# Reading an antibody interface on a Xylariaceae thioesterase domain

The starting design is an antibody Fv set against a thioesterase domain-containing protein from Xylariaceae. Every structure and outcome here is computed, not measured.

Target: MHGGCISTVFDICTTFPLQMISRPGFWQYGGVSRTLNVTYLRPVRVGTTVDIECEVVHAGQRLSSLRGVMRAATTDGTEGPVLAICEHNKANTDPPAPKL

Starting design: VH: EVQLVESGAEVKKPGASVKVSCKASGYDFIFHIMHWVRQAPGQRLEWMGWIFAKIDQTKYSQKFQDRVTITRDTSASTAYMELSSLRSEDTAIYYCARNIPPDIRRVTSYSIAAFDYWGQGTLVTVSS VL: QSALTQPASVSGSPGQSITISCTGTSSDVRKYKDVSWFQQHPGKAPKLMLYDDSKRSSGVSSRFSGSKSGNTASLTISGLQAEDEADYYCSSGSRSYNVVFGGGTKLTVL

Residues marked VH or VL belong to the binder, numbered sequentially along each chain; unmarked residues are the target's.

VH Trp50, Phe52, Ile55 and Gln57 gather on a target helix bearing Phe16, Gln19 and Met20. VH Phe31 lies against the following loop, CDR-H3 reaches Met20 and Ile21, and VL Arg95 meets a strand at Glu53. Each round alters the reference, the best design so far.

## CDR-H2 and CDR-L1

Problem 1. What does VH K54D do in CDR-H2?

Solution. By the model, binding becomes far less likely. VH Lys54 hydrogen-bonds to Gln19, Ser22 and the Gln28 backbone; with aspartate, no reliable pose emerges. A short acid probably cannot replace this long hydrogen-bond donor.

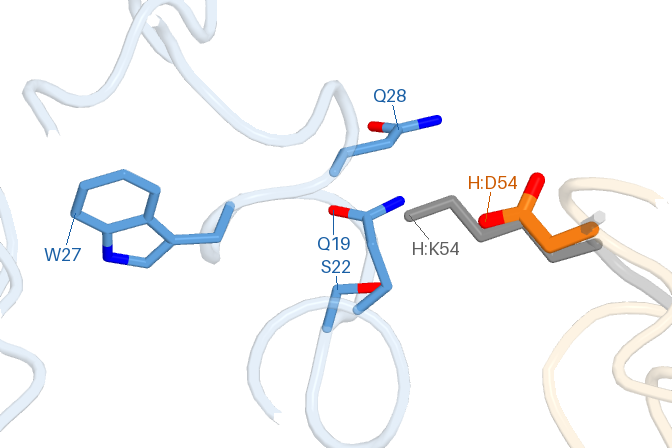
VH K54D beside Gln19, Ser22, Trp27 and Gln28, with the old side chain gray, the new orange and target residues blue. Only one of the repeated predictions is pictured each time, with dashes for its possible hydrogen bonds; only those that persist from model to model count as bonds in the text.

Problem 2. How does VL S27Q fare in CDR-L1?

Solution. The predicted chance of binding hardly moves, so the reference stays. Both side chains merely graze Asp76 and Gly77, and VL Arg30 loses its packing on Glu79 without evident cost.

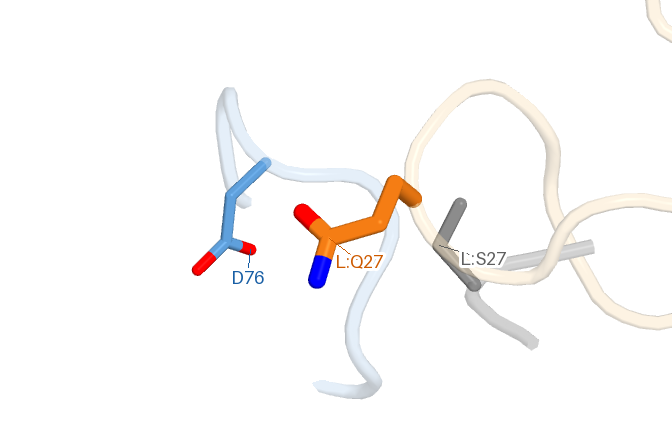
VL S27Q near Asp76, with the old binder overlaid on the new pose.

Problem 3. What follows from VH I55F in CDR-H2?

Solution. The model finds this design far less likely to bind. VH Ile55 rests on Phe16, whereas phenylalanine leaves the pose uncertain. The ring may be too bulky for this spot.

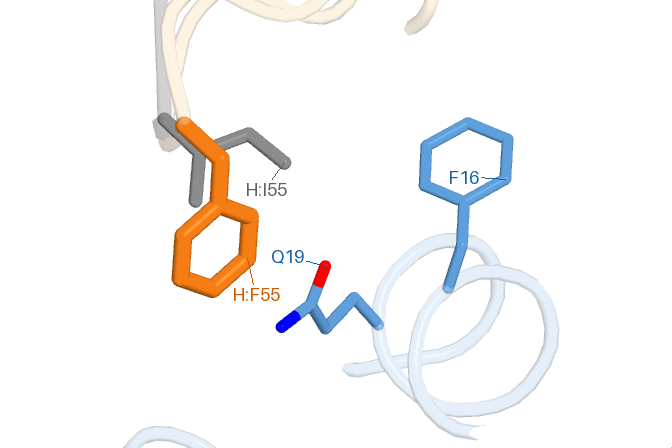
VH I55F beside Phe16 and Gln19.

## CDR-H3

Problem 4. What is the effect of VH I104E in CDR-H3?

Solution. Binding is more likely, by the model, and this becomes the reference. Neither residue holds a steady target contact here, so the contacts leave the gain unexplained.

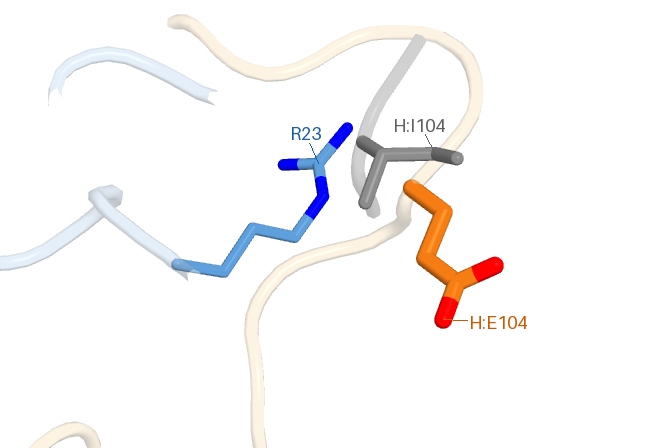
VH I104E near Arg23.

Problem 5. What about VH E104D with VH T108N, both in CDR-H3?

Solution. Modelled binding is about as likely as before, and neither substitution is kept. VH Asp104 also lacks a steady partner. VH Thr108 brushes Val56, Val57 and His58, while asparagine brushes only Val56.

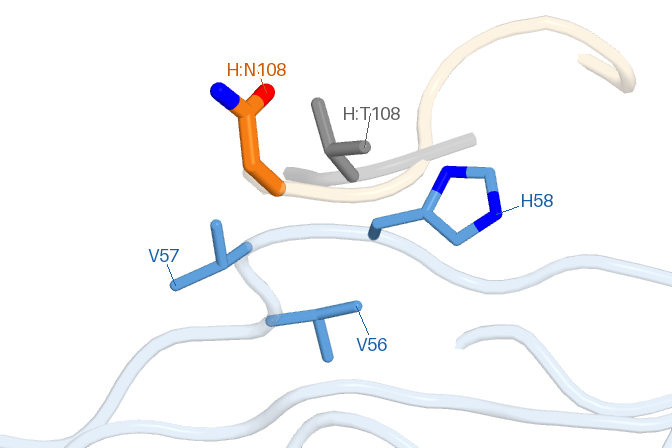
VH T108N beside Val56, Val57 and His58.

Problem 6. How does VH P101K fare in CDR-H3?

Solution. The model rates it more likely to bind, making it the reference. Proline has no stable contact, but lysine hydrogen-bonds to the Met20 and Ser22 backbone and packs against Ile21. Its amine plausibly suits carbonyls exposed where the helix ends. The pose shifts too: VH Ile33 gains Phe16, VH Glu104 gains Ile21, VH Pro102 moves from Ile21 to Met20, and VL Arg95 loses a salt bridge to Glu53.

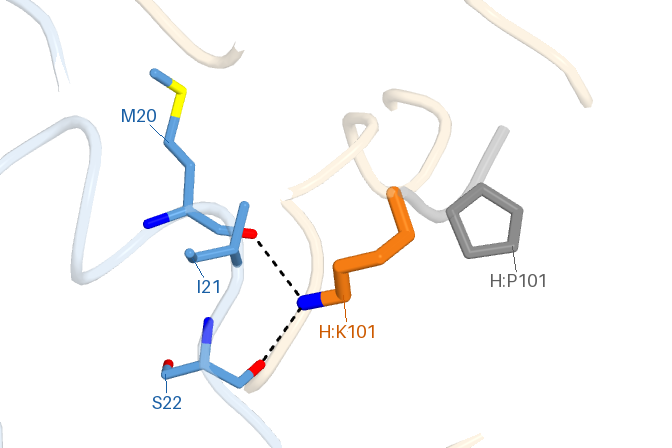
VH P101K beside Met20, Ile21 and Ser22.

## Across the heavy-chain loops

Problem 7. What happens with VH I55T in CDR-H2 plus VH S111F in CDR-H3?

Solution. The pair is predicted less likely to bind. VH Thr55 lies on Gln19 instead of Phe16, and VH Ile33 also leaves Phe16. VH position 111 only skims Met20 either way. Thinner hydrophobic cover on Phe16 may matter, but neither substitution is tested alone.

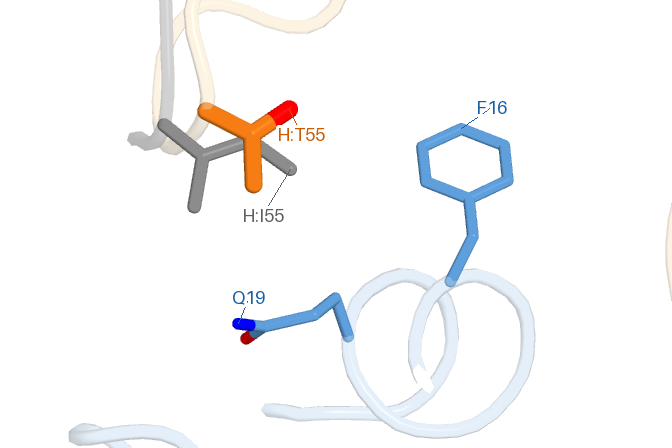
VH I55T beside Phe16 and Gln19.

Problem 8. What do VH I33L in CDR-H1 and VH S109G in CDR-H3 do together?

Solution. They make binding less likely, by the model. VH Leu33 keeps Met20 but drops Phe16. VH Ser109 packs on Cys54 and hydrogen-bonds to its backbone; glycine retains none of this. The pose shifts, and VH Tyr110 leaves Glu53. Glycine may loosen the loop, though this round cannot separate the substitutions.

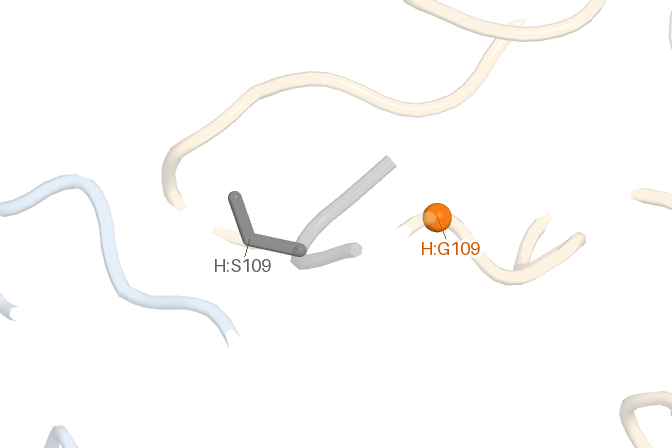
VH S109G, with the old binder overlaid on the new pose and no target residue close enough to draw.

Problem 9. How does VH F52S in CDR-H2 fare with VH T108V in CDR-H3?

Solution. Predicted binding is far less likely. VH Phe52 covers Phe16, Gln19 and Met20, while serine scarcely reaches Phe16. VH position 108 trades Glu55 for Val56, and in the shifted pose VH Lys101 and VH Glu104 leave Ile21. Lost bulk over the helix is one possible cause, but either substitution could contribute.

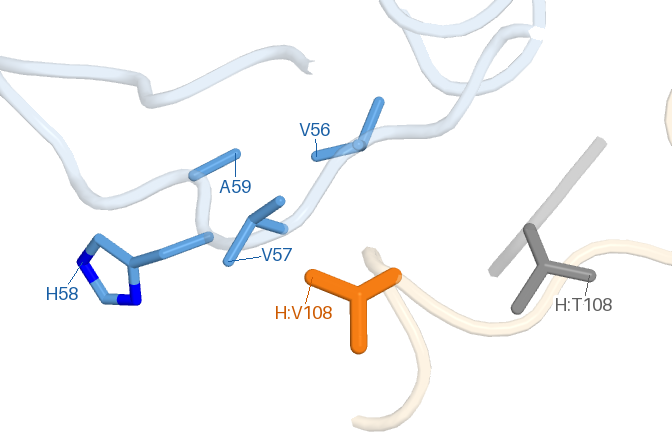
VH T108V beside Val56, Val57, His58 and Ala59, with the old binder overlaid on the new pose.

Problem 10. What does VH I33L do alone?

Solution. The model sees essentially no change in the likelihood of binding, and the reference stands. Leucine, similarly sized and hydrophobic, preserves the packing on Phe16 and Met20. This points to VH S109G, alone or in combination, as the liability in round 8.

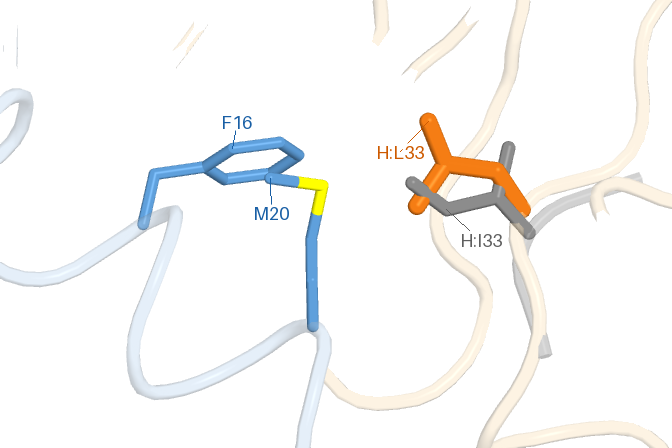
VH I33L beside Phe16 and Met20.

Problem 11. What comes of VH F52K in CDR-H2?

Solution. This design is about equally likely to bind, by the model, and is not kept. Lysine still packs on Phe16 and hydrogen-bonds to the Gln19 backbone, although VH Lys54 loses its bonds to Gln19 and Ser22. A long side chain apparently can stand in for the ring.

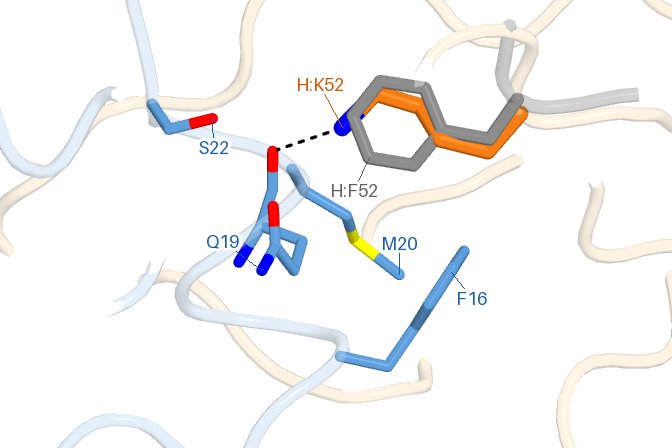
VH F52K beside Phe16, Gln19, Met20 and Ser22.

## The CDR3 loops and CDR-H1

Problem 12. What do VL S96N and VL Y97F do in CDR-L3?

Solution. Together they are predicted more likely to bind, and form the new reference. VL Ser96 only grazes the strand, whereas asparagine hydrogen-bonds to Asp51 and the Val50 and Ile52 backbone. An amide, both donor and acceptor, should suit a strand edge. VL Phe97 keeps Phe16 and replaces tyrosine's hydrogen bond to the Cys13 backbone with packing. The credit belongs to the pair.

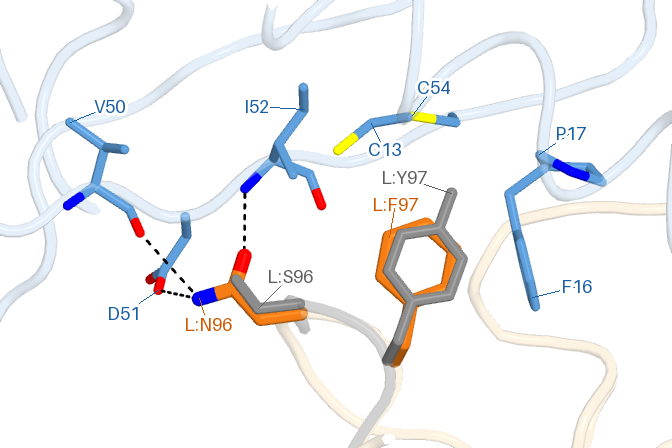
VL S96N and Y97F among Cys13, Phe16, Pro17, Val50, Asp51, Ile52 and Cys54.

Problem 13. How does VH I112Y fare in CDR-H3?

Solution. The modelled likelihood of binding falls. Both residues pack on Met20, so the contacts offer no explanation; the larger ring may simply fit less well.

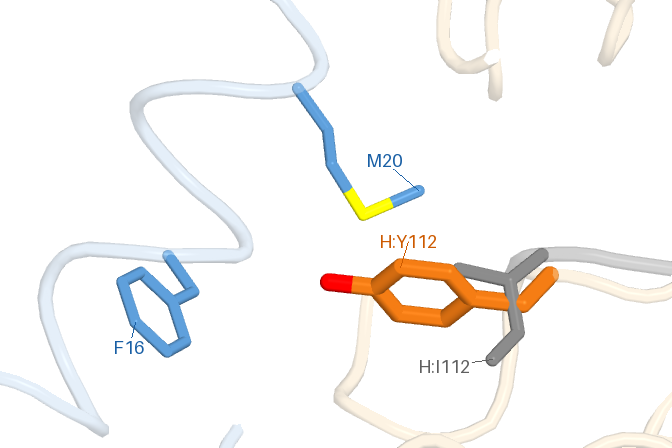
VH I112Y beside Phe16 and Met20.

Problem 14. What results from VH V107G in CDR-H3?

Solution. By the model, the design is far less likely to bind. Glycine keeps the backbone hydrogen bond to Val56 but forfeits valine's packing on Pro17, Ile21 and Val56. VH Ser109 also loses its bonds to Cys54. Valine thus seems to anchor the loop between helix and strand.

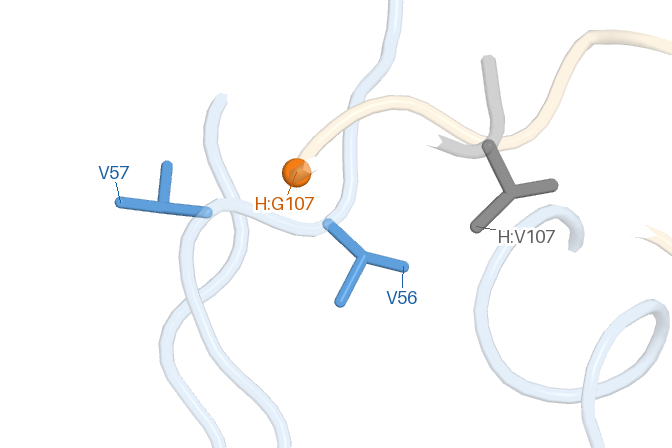
VH V107G beside Val56 and Val57, with the old binder overlaid on the new pose.

Problem 15. What does VH D28E do in CDR-H1?

Solution. Binding stays about as likely in the model, so aspartate remains. Either acid makes only glancing contact with Pro24, suggesting that the extra length finds no partner.

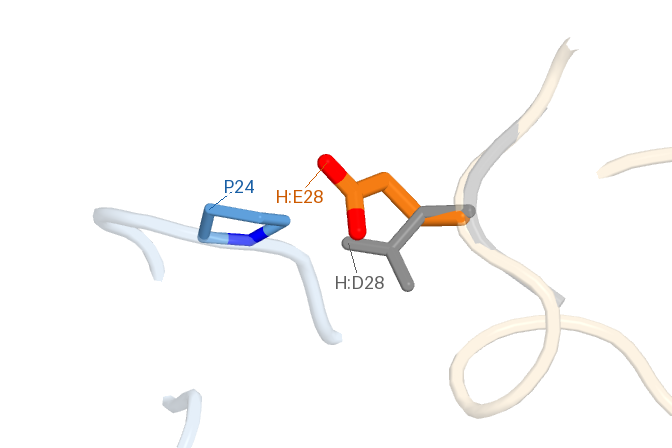
VH D28E near Pro24.

Problem 16. What follows from VH T108V in CDR-H3 with VL R95L in CDR-L3?

Solution. The model judges binding less likely. VH Val108 packs on Glu55 as threonine does. VL Leu95 lies against Asp51 and Glu53 but lacks arginine's salt bridge to Asp51. VL Asn96 also loses its bonds to the strand backbone, and VL Phe97 leaves Cys13. This acidic strand may prefer polar partners, though neither substitution is isolated.

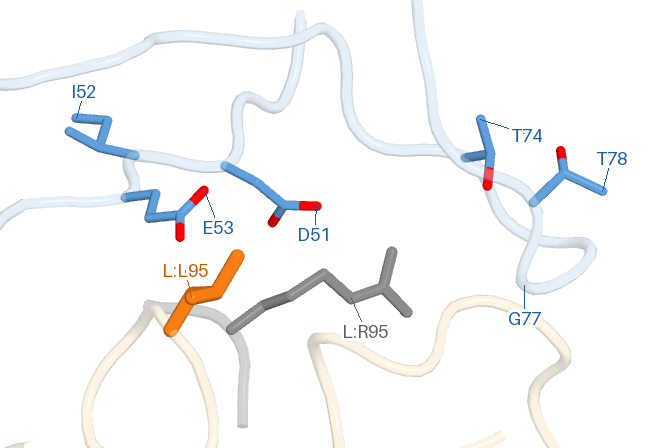
VL R95L among Asp51, Ile52, Glu53, Thr74, Gly77 and Thr78.

## The whole interface

The best design comes from round 12 and carries VH P101K, VH I104E, VL S96N and VL Y97F. By the model, it is far more likely to bind than the start. In its confidently predicted interface, VH Glu104 packs on Ile21 and Phe26 and forms a salt bridge with Arg23.

Final design: VH: EVQLVESGAEVKKPGASVKVSCKASGYDFIFHIMHWVRQAPGQRLEWMGWIFAKIDQTKYSQKFQDRVTITRDTSASTAYMELSSLRSEDTAIYYCARNIKPDERRVTSYSIAAFDYWGQGTLVTVSS VL: QSALTQPASVSGSPGQSITISCTGTSSDVRKYKDVSWFQQHPGKAPKLMLYDDSKRSSGVSSRFSGSKSGNTASLTISGLQAEDEADYYCSSGSRNFNVVFGGGTKLTVL

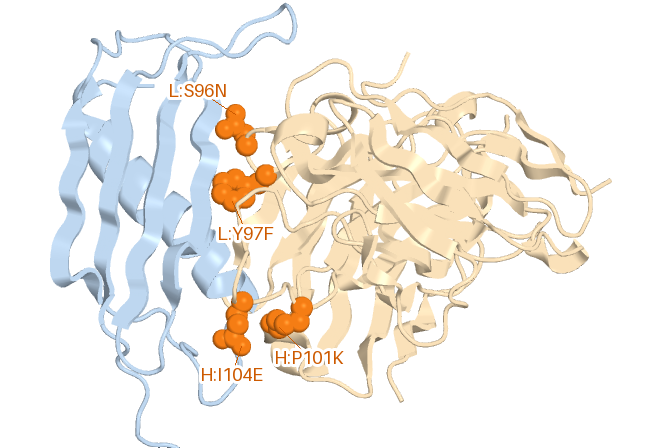
The final complex, with the target pale blue, the binder pale orange and side chains that differ from the start as orange spheres.

## What this target wants

On the helix, the predictions favor hydrophobic cover for Phe16 and Met20: isoleucine or leucine at VH 33, phenylalanine or a long lysine at VH 52, and isoleucine at VH 55 and 112. VH Val107 fills the space among Pro17, Ile21 and Val56. Where the helix ends, they favor lysine donors at VH 54 and 101, with an acid at VH 104 near Arg23.

Along the strand, the favored design uses VH Ser109 and VL Asn96 for backbone hydrogen bonds and VL Arg95 for Asp51, with VL Phe97 on the neighbouring helix.

The predictions argue against aspartate at VH 54, aromatic rings at VH 55 or 112, and glycine at VH 107 and probably 109. VH T108V appears only in losing pairs, so it remains suspect. The substitutions tried at the rim, VL 27 and VH 28, make little predicted difference.